A binder for this site had to cover greasy side chains while also satisfying the polar groups and stretches of backbone between them, since burying a polar group without a partner costs energy. The target was a DUF6968 domain-containing protein from a Gammaproteobacteria bacterium, and the binder was a nanobody. All structures here were modeled, so every effect on binding is a prediction, not a measurement.

Target sequence: MPTKFKDLTPELPHMDIVVAERALVAESPEGDRTPIQVRIGRPYKVAEKTWTCPLKLDGLGSVSDGLGTDSWSALTVAIGVARQQLKICVEKGARLLCRDDDSEIELDDLFPQF

Starting nanobody: QVQLQESGGGLVQAGGSLRLSCAASERGVIILVLGWFRQGPGKEREFAAAISWLTGKIYYADSVKGRFTISRDNDKNTVYLQMNSLKPDDTAVYYCAALVYNLRSIDEETLKKLYWGQGTQVTVSS

Folding the sequences together gives this model.
């Protein structure tokens, strides 16, 4: 029996179609390496005025899906949540590396601001 | 912001019934869960019943199962708690509660937030 409202968070369907993904490594200041996989799923409607955009961040723990009043908003939020989680990782001193070649990549290269 | 307005509390004799209502007004949020907690004299606030606003899934505390029924009116953003076979132990302040998703946040700590109503007193006399 749940004792807090947070334990009643709606269980939305898992990601069925990946529309974007990125493979990274987070390297701590001590040299510990954590593989990270970012996956963003196809947005879909879950209620009359509510869309979800599935988000999974393997290596960084569980995160909330992006929610919004349309598919655009849900997707935009999901991208923002992913950026925020990677930003926290970098703020704790991790370097983000491309998994293919270990080249360092900056957060703003992953999430361009125009 | 969410504002929660409870109504329907009052004094009732044991074995009686009451129906609580909670109307939610919302701007800039999506309601995820709406429901009820209660706090009896000298006790901690405890969960009573809730409904997932997105999926319709319903949850009850064991102490109220079979006696309380939660329902909703999507058109009015309103949740109801029908309380039957009331006992003196059901005497409490009943709080409407809403878990919401903040449409203007991307931070996990502020993305989901819990709001509480003012509470409505239910008193069951023996």
């Amino acid at each position: 029996m749940p004792t807090k409202f947070k334990d009643l968070t709606p269980e939305l369907p898992h990601m069925d179609i990946v529309v974007a993904e990125r493979a990274l490594v987070a390297e701590s200041p001590e040299g510990d390496r954590t593989p990270i996989q970012v996956r963003i799923g196809r947005p879909y409607k879950v209620a009359e005025k509510t869309w979800t955009c599935p988000l999974k961040l393997d290596g960084l723990g569980s995160v909330s899906d992006g929610l919004g009043t349309d598919s655009w908003s849900a997707l935009t939020v999901a991208i923002g949540v992913a950026r925020q989680q990677l930003k926290i990782c970098v703020e704790k001193g991790a370097r983000l590396l491309c998994r293919d070649d270990d080249s360092e990549i900056e957060l703003d290269d992953l999430f361009p601001q125009f | 912001q969410v504002q929660l307005q409870e109504s329907g509390g009052g004094l009732v004799q044991a074995g009686g019934s009451l129906r609580l209502s909670c109307a939610a007004s919302e701007r800039g949020v999506i309601i995820l869960v709406l429901g009820w907690f209660r706090q009896g004299p000298g006790k901690e606030r405890e969960f009573a019943a809730a409904i997932s606003w997105l999926t319709g899934k319903i949850y009850y505390a064991d102490s109220v199962k079979g006696r309380f029924t939660i329902s909703r009116d999507n058109d009015k953003n309103t949740v109801y708690l029908q309380m039957n076979s009331l006992k003196p132990d059901d005497t409490a302040v009943y709080y409407c509660a809403a878990l919401v998703y903040n449409l203007r946040s991307i931070d996990e700590e502020t993305l989901k937030k819990l709001y509480w109503g003012q509470g409505t007193q239910v008193t069951v006399s023996s």

Numbering runs sequentially along each chain, not by an antibody scheme. Residues belong to the nanobody unless marked as the target's.

At the start, V33, F37, A97, L99 and L114 surrounded target F5, in a helix near the N-terminus. CDR3 also reached the target's S64–G68 strand and the helix bearing V77 and V81. Each round was compared with the working design, the best obtained up to that point.

The first round, L54R+L103P+D107R, decreased predicted affinity. L54 in CDR2 had rested against target T50, while L103 and D107 in CDR3 had only grazed the surface. The variant could not be placed reliably on the target, so its contacts offered no explanation, and the starting design was kept.

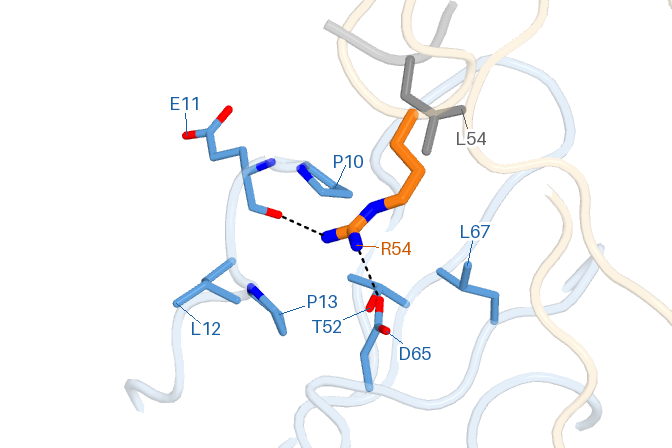
L54R near target P10, E11, L12 and L67, with the old side chain gray, the new one orange and target residues blue. Throughout, dashed lines are the polar contacts of just the one model drawn; the description keeps to bonds found in a majority of the models.

L103M+L111Q, both in CDR3, was predicted to bind more tightly. Where leucine had made glancing contact, M103 packed against target G68 and T69, perhaps because its unbranched chain could lie closer to the backbone. Q111 stayed peripheral. L54 gained contact with target P10 as L32 lost it, and E108 gave up its hydrogen bonds to target S64. The pair became part of the working design.

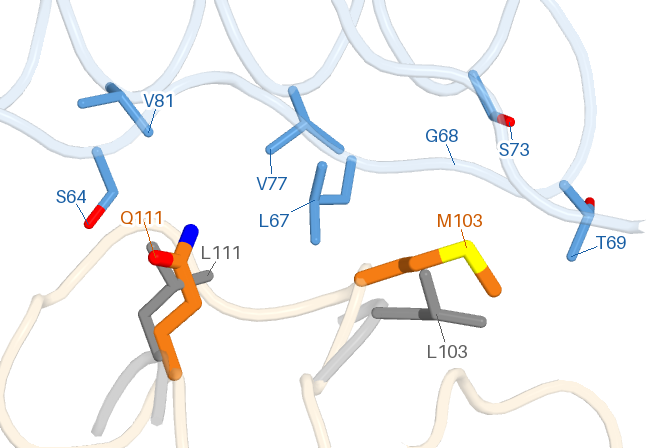
L103M+L111Q with target S64, L67, G68, T69, V77 and V81.

I106G+E108P+K112R, again in CDR3, increased predicted affinity. I106 had lain against target G80, V81 and Q84; glycine instead made a backbone hydrogen bond to target Q85, against which P108 now packed. R112 exchanged lysine's hydrogen bond to target S64 for a salt bridge with target D65. Glycine's freedom and proline's rigidity may have fitted the loop to the helix, though no substitution could be credited alone. All three were carried forward.

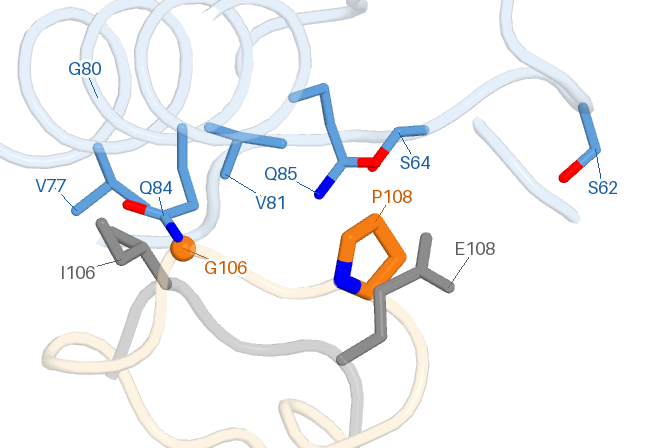
I106G+E108P with target G80, V81, Q84 and Q85.

Next came L34M+S52N+L114R, a better predicted binder. In CDR2, S52 had only brushed target L8, whereas the longer N52 hydrogen-bonded to its backbone. R114 in CDR3 packed on target F5 as leucine had, and M34 in CDR1 remained marginal. L32 also recovered target P10. The new hydrogen bond was a plausible source of the gain, and all three substitutions joined the working design.

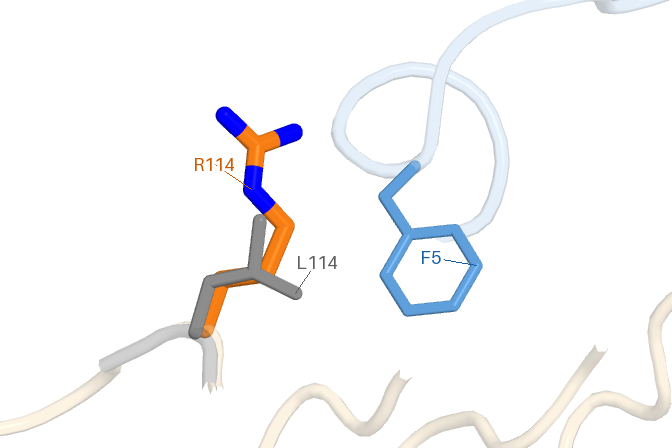
L114R beside target F5.

I30M+A98L+L99T was predicted to weaken binding greatly and was discarded. M30 in CDR1 kept isoleucine's contacts, and L98 hardly reached target F5. In CDR3, however, L99 had covered target F5 and T9, and the smaller, more polar threonine scarcely met F5. V33 also lost that ring, and the N52 hydrogen bond disappeared. Thinner nonpolar cover for the phenylalanine probably contributed.

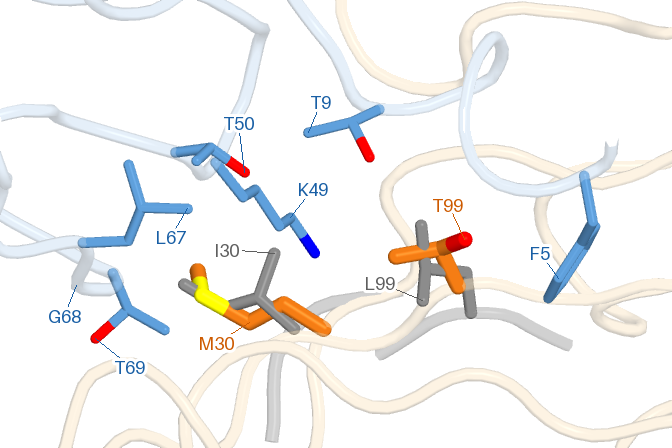
I30M+L99T with target F5, T9, T50, L67 and G68.

With N52P+L54Y in CDR2, predicted affinity fell sharply. Proline, which has no hydrogen to donate, lost the bond to the backbone of target L8. Y54 kept leucine's contacts with target A47 and T50 but not P10, and the salt bridge from framework D75 to target K49 broke. The loop may have sat differently; the pair was dropped.

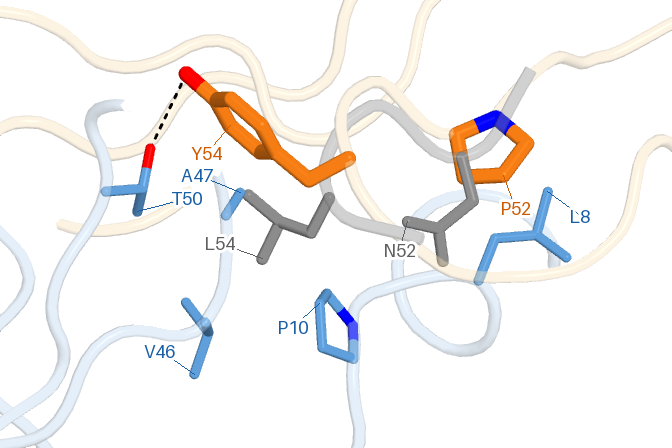
L54Y+N52P with target L8, P10, A47 and T50.

L32W+R114K was far inferior by the score and was not kept. The large indole in CDR1 added target L67 to the existing P10 contact, and K114 still packed on target F5. Yet N52 lost its hydrogen bond and L54 lost target P10. Tryptophan may have displaced its neighbors, a reminder that one residue's extra contact can come at others' expense.

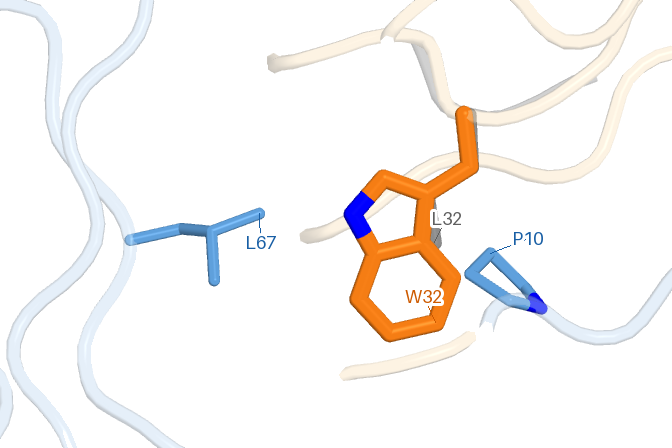
L32W with target P10 and L67.

N52I+A97V+Y101H gave a much poorer predicted binder. Y101 in CDR3 had hydrogen-bonded to the backbone of target D65 and L67 while packing on target G66, L67 and V77. Histidine has a shorter reach, isoleucine cannot replace asparagine's amide, and valine added bulk beside target F5. With no dependable model of the complex, these remained possible causes only, and the working design stood.

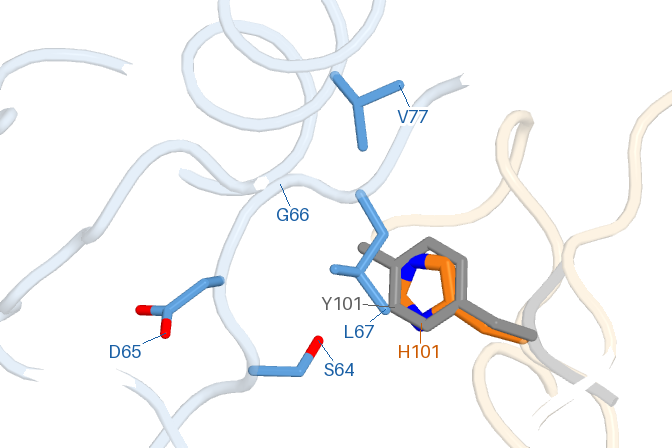
Y101H with target D65, G66, L67 and V77.

G35Y+L54F+Y101K was predicted to bind far more weakly and was set aside. It put rings in place of a CDR1 glycine near target F5 and the leucine covering target P10, A47 and T50, and replaced the tyrosine with a flexible cation. Crowding or lost strand contacts could have mattered, but the variant's placement was too uncertain to tell.

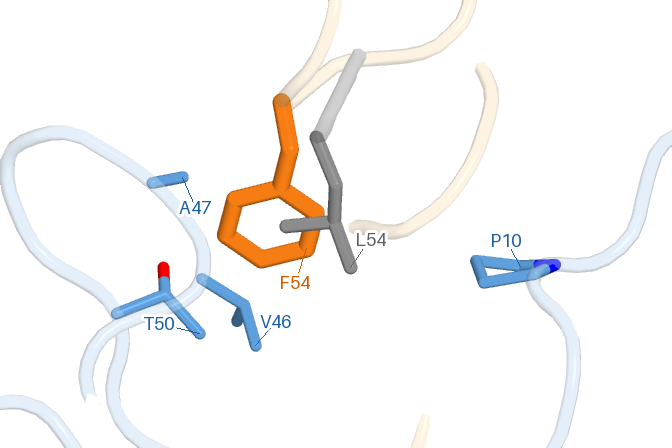
L54F, laid onto the earlier design's pose, with target P10, V46, A47 and T50.

P108E+E109D in CDR3 was inferior by the score. The restored glutamate hydrogen-bonded to target S62 but gave up proline's packing on target Q85, and position 109 had no lasting contact either way. D107 gained a hydrogen bond to target Q84, while Y101 lost target G66. The new polar contacts apparently did not repay the lost packing or rigidity, so P108 and E109 stayed.

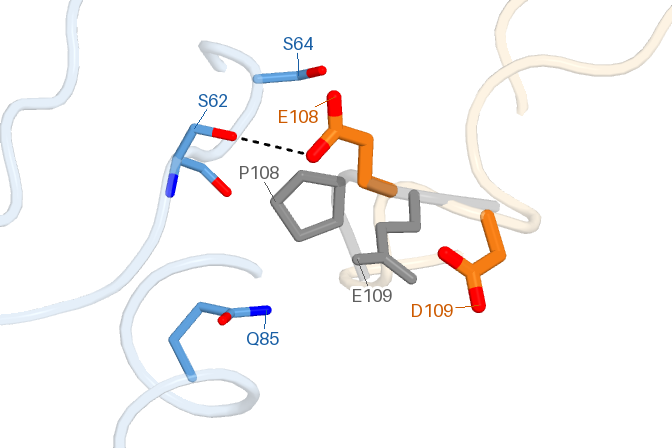
P108E+E109D with target S62, S64 and Q85.

Predicted affinity decreased steeply with M103K+R112P, which was rejected. The first substitution put a charge where methionine had covered target L67 and G68; the second removed the partner of target D65 and constrained the CDR3 backbone. Either could be costly, but no trustworthy arrangement emerged to show how.

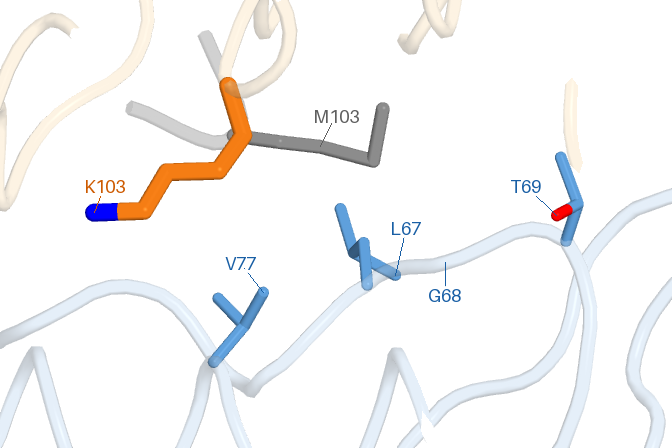
M103K with target L67, G68, T69 and V77.

Y59I+R112H was predicted to weaken binding. I59 in CDR2 still packed on target L8, now joined by N52 and K57. H112, shorter than arginine and mostly uncharged, made no sustained contact with the target. The missing salt bridge to target D65 was the likelier cause, and neither substitution was retained.

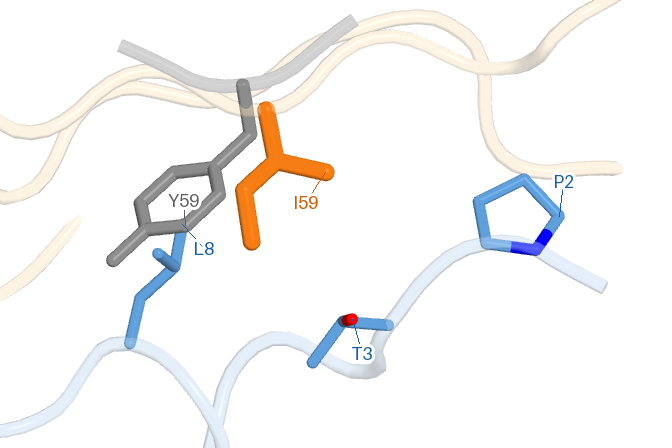
Y59I with target P2, T3 and L8.

N52K+Y101F was a far poorer predicted binder. F101 still packed on target L67 and V77 but, lacking the hydroxyl, made neither backbone hydrogen bond. K52 likewise touched target L8 without bonding to it. V33 lost target F5, and L54 lost target P10. The result suggested that packing could not stand in for these hydrogen bonds, although the two losses were not separated. The working design was unchanged.

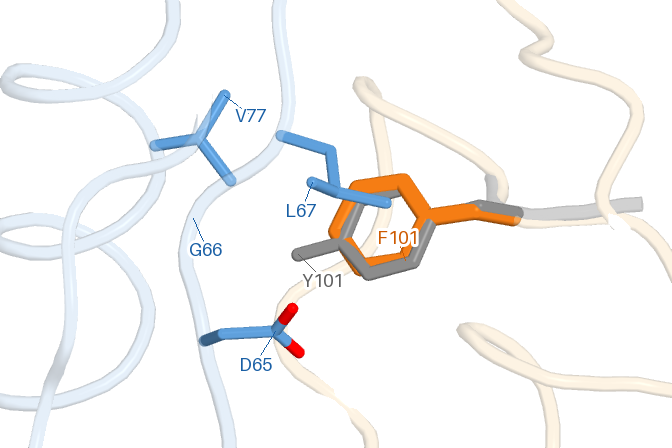
Y101F with target D65, G66, L67 and V77.

I30M+N52D+D107A was predicted to bind much more weakly and was dropped. M30 again kept its contacts, and A107 was peripheral. D52 hydrogen-bonded to the backbone of target E11 instead of L8, bringing two negative charges together. V33 moved from target F5 to P10, and Y59 lost target L8. Aspartate resembles asparagine in shape but cannot donate a hydrogen bond, which may explain the rearrangement.

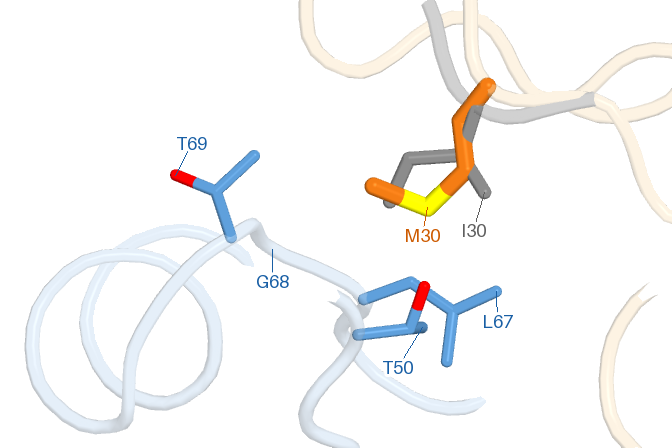
I30M with target T50, L67, G68 and T69.

Y101E+S105T+R112E, all in CDR3, greatly decreased predicted affinity. S105 had only skimmed target V81, but the other two residues had both engaged target D65. Two carboxylates near that aspartate might well be repelled, though the model gave no reliable contacts to confirm it. The variant was discarded.

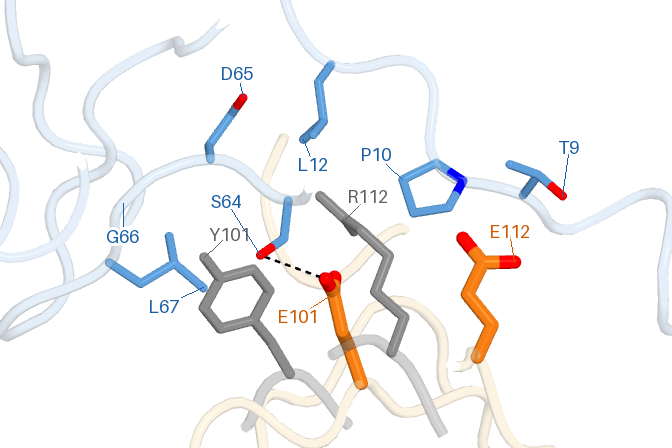
Y101E+R112E with target S64, D65, G66 and L67.

Y59W+M103Y+P108S was much inferior by the score and was not adopted. W59 kept contact with target L8, but Y103 lost methionine's close fit to target L67 and G68, and S108 barely reached target Q85. I30 lost target G68, L54 lost target P10, and the N52 hydrogen bond vanished. The larger rings may have hindered close approach.

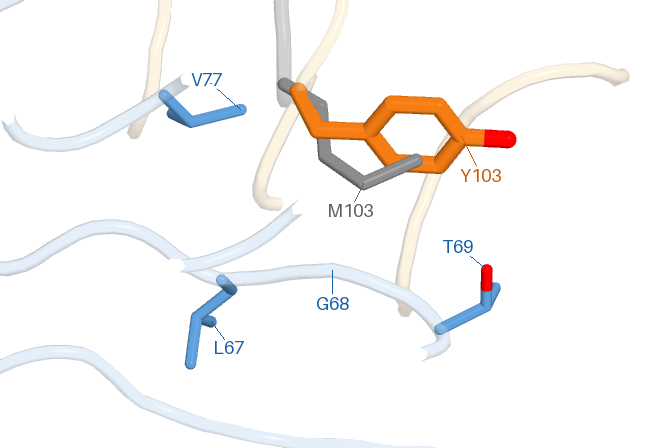
M103Y with target L67, G68, T69 and V77.

G106N+R112N in CDR3 was predicted to weaken binding severely. N106 packed on target G80, V81 and Q84, as the original isoleucine had, and lost the backbone hydrogen bond to target Q85. N112 merely brushed target S64, leaving no salt bridge. Both changes removed interactions gained in the third round, which probably explained the decline, and neither was kept.

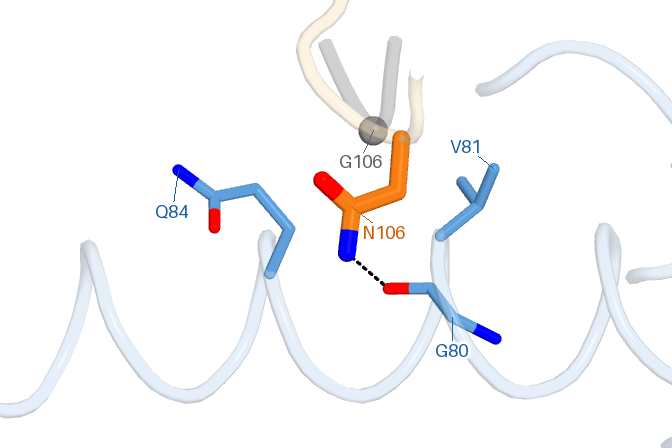
G106N with target G80, V81 and Q84.

The best design overall was therefore the one from the fourth round, carrying L34M+S52N+L103M+I106G+E108P+L111Q+K112R+L114R. It was far superior to the start by the score, although its predicted interface was only moderately confident.

Final nanobody: QVQLQESGGGLVQAGGSLRLSCAASERGVIILVMGWFRQGPGKEREFAAAINWLTGKIYYADSVKGRFTISRDNDKNTVYLQMNSLKPDDTAVYYCAALVYNMRSGDPETQRKRYWGQGTQVTVSS

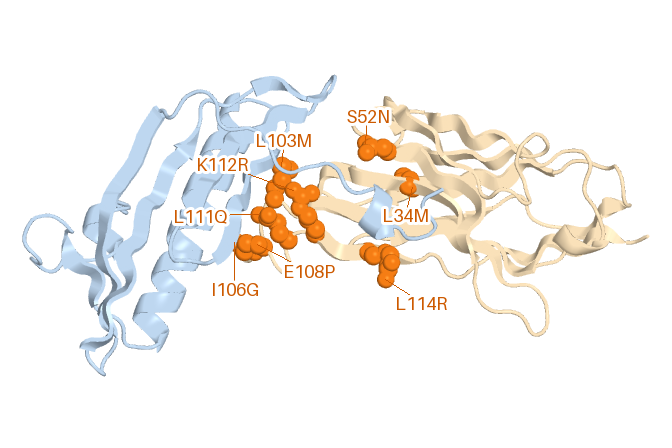
The final complex, with the target pale blue, the nanobody pale orange and side chains that differ from the start as orange spheres.

Because substitutions came in groups, the preferences at single positions remain inferences. Around target F5 and L8, the predictions favored nonpolar cover from V33, F37, Y59, A97 and L99, with R114 alongside. They favored aliphatic side chains at 30, 32 and 54, and methionine at 103, against target P10, T50, L67 and G68. The polar groups needed specific partners: a neutral amide at 52 for the backbone of target L8, tyrosine at 101 for the backbone of target D65 and L67, and arginine at 112 for the D65 carboxylate. Glycine at 106 and proline at 108 suited the helix at target Q85. The predictions argued against bulky rings at 32, 54 and 103, acidic residues near target E11 or D65, and extra packing bought at the cost of these backbone hydrogen bonds.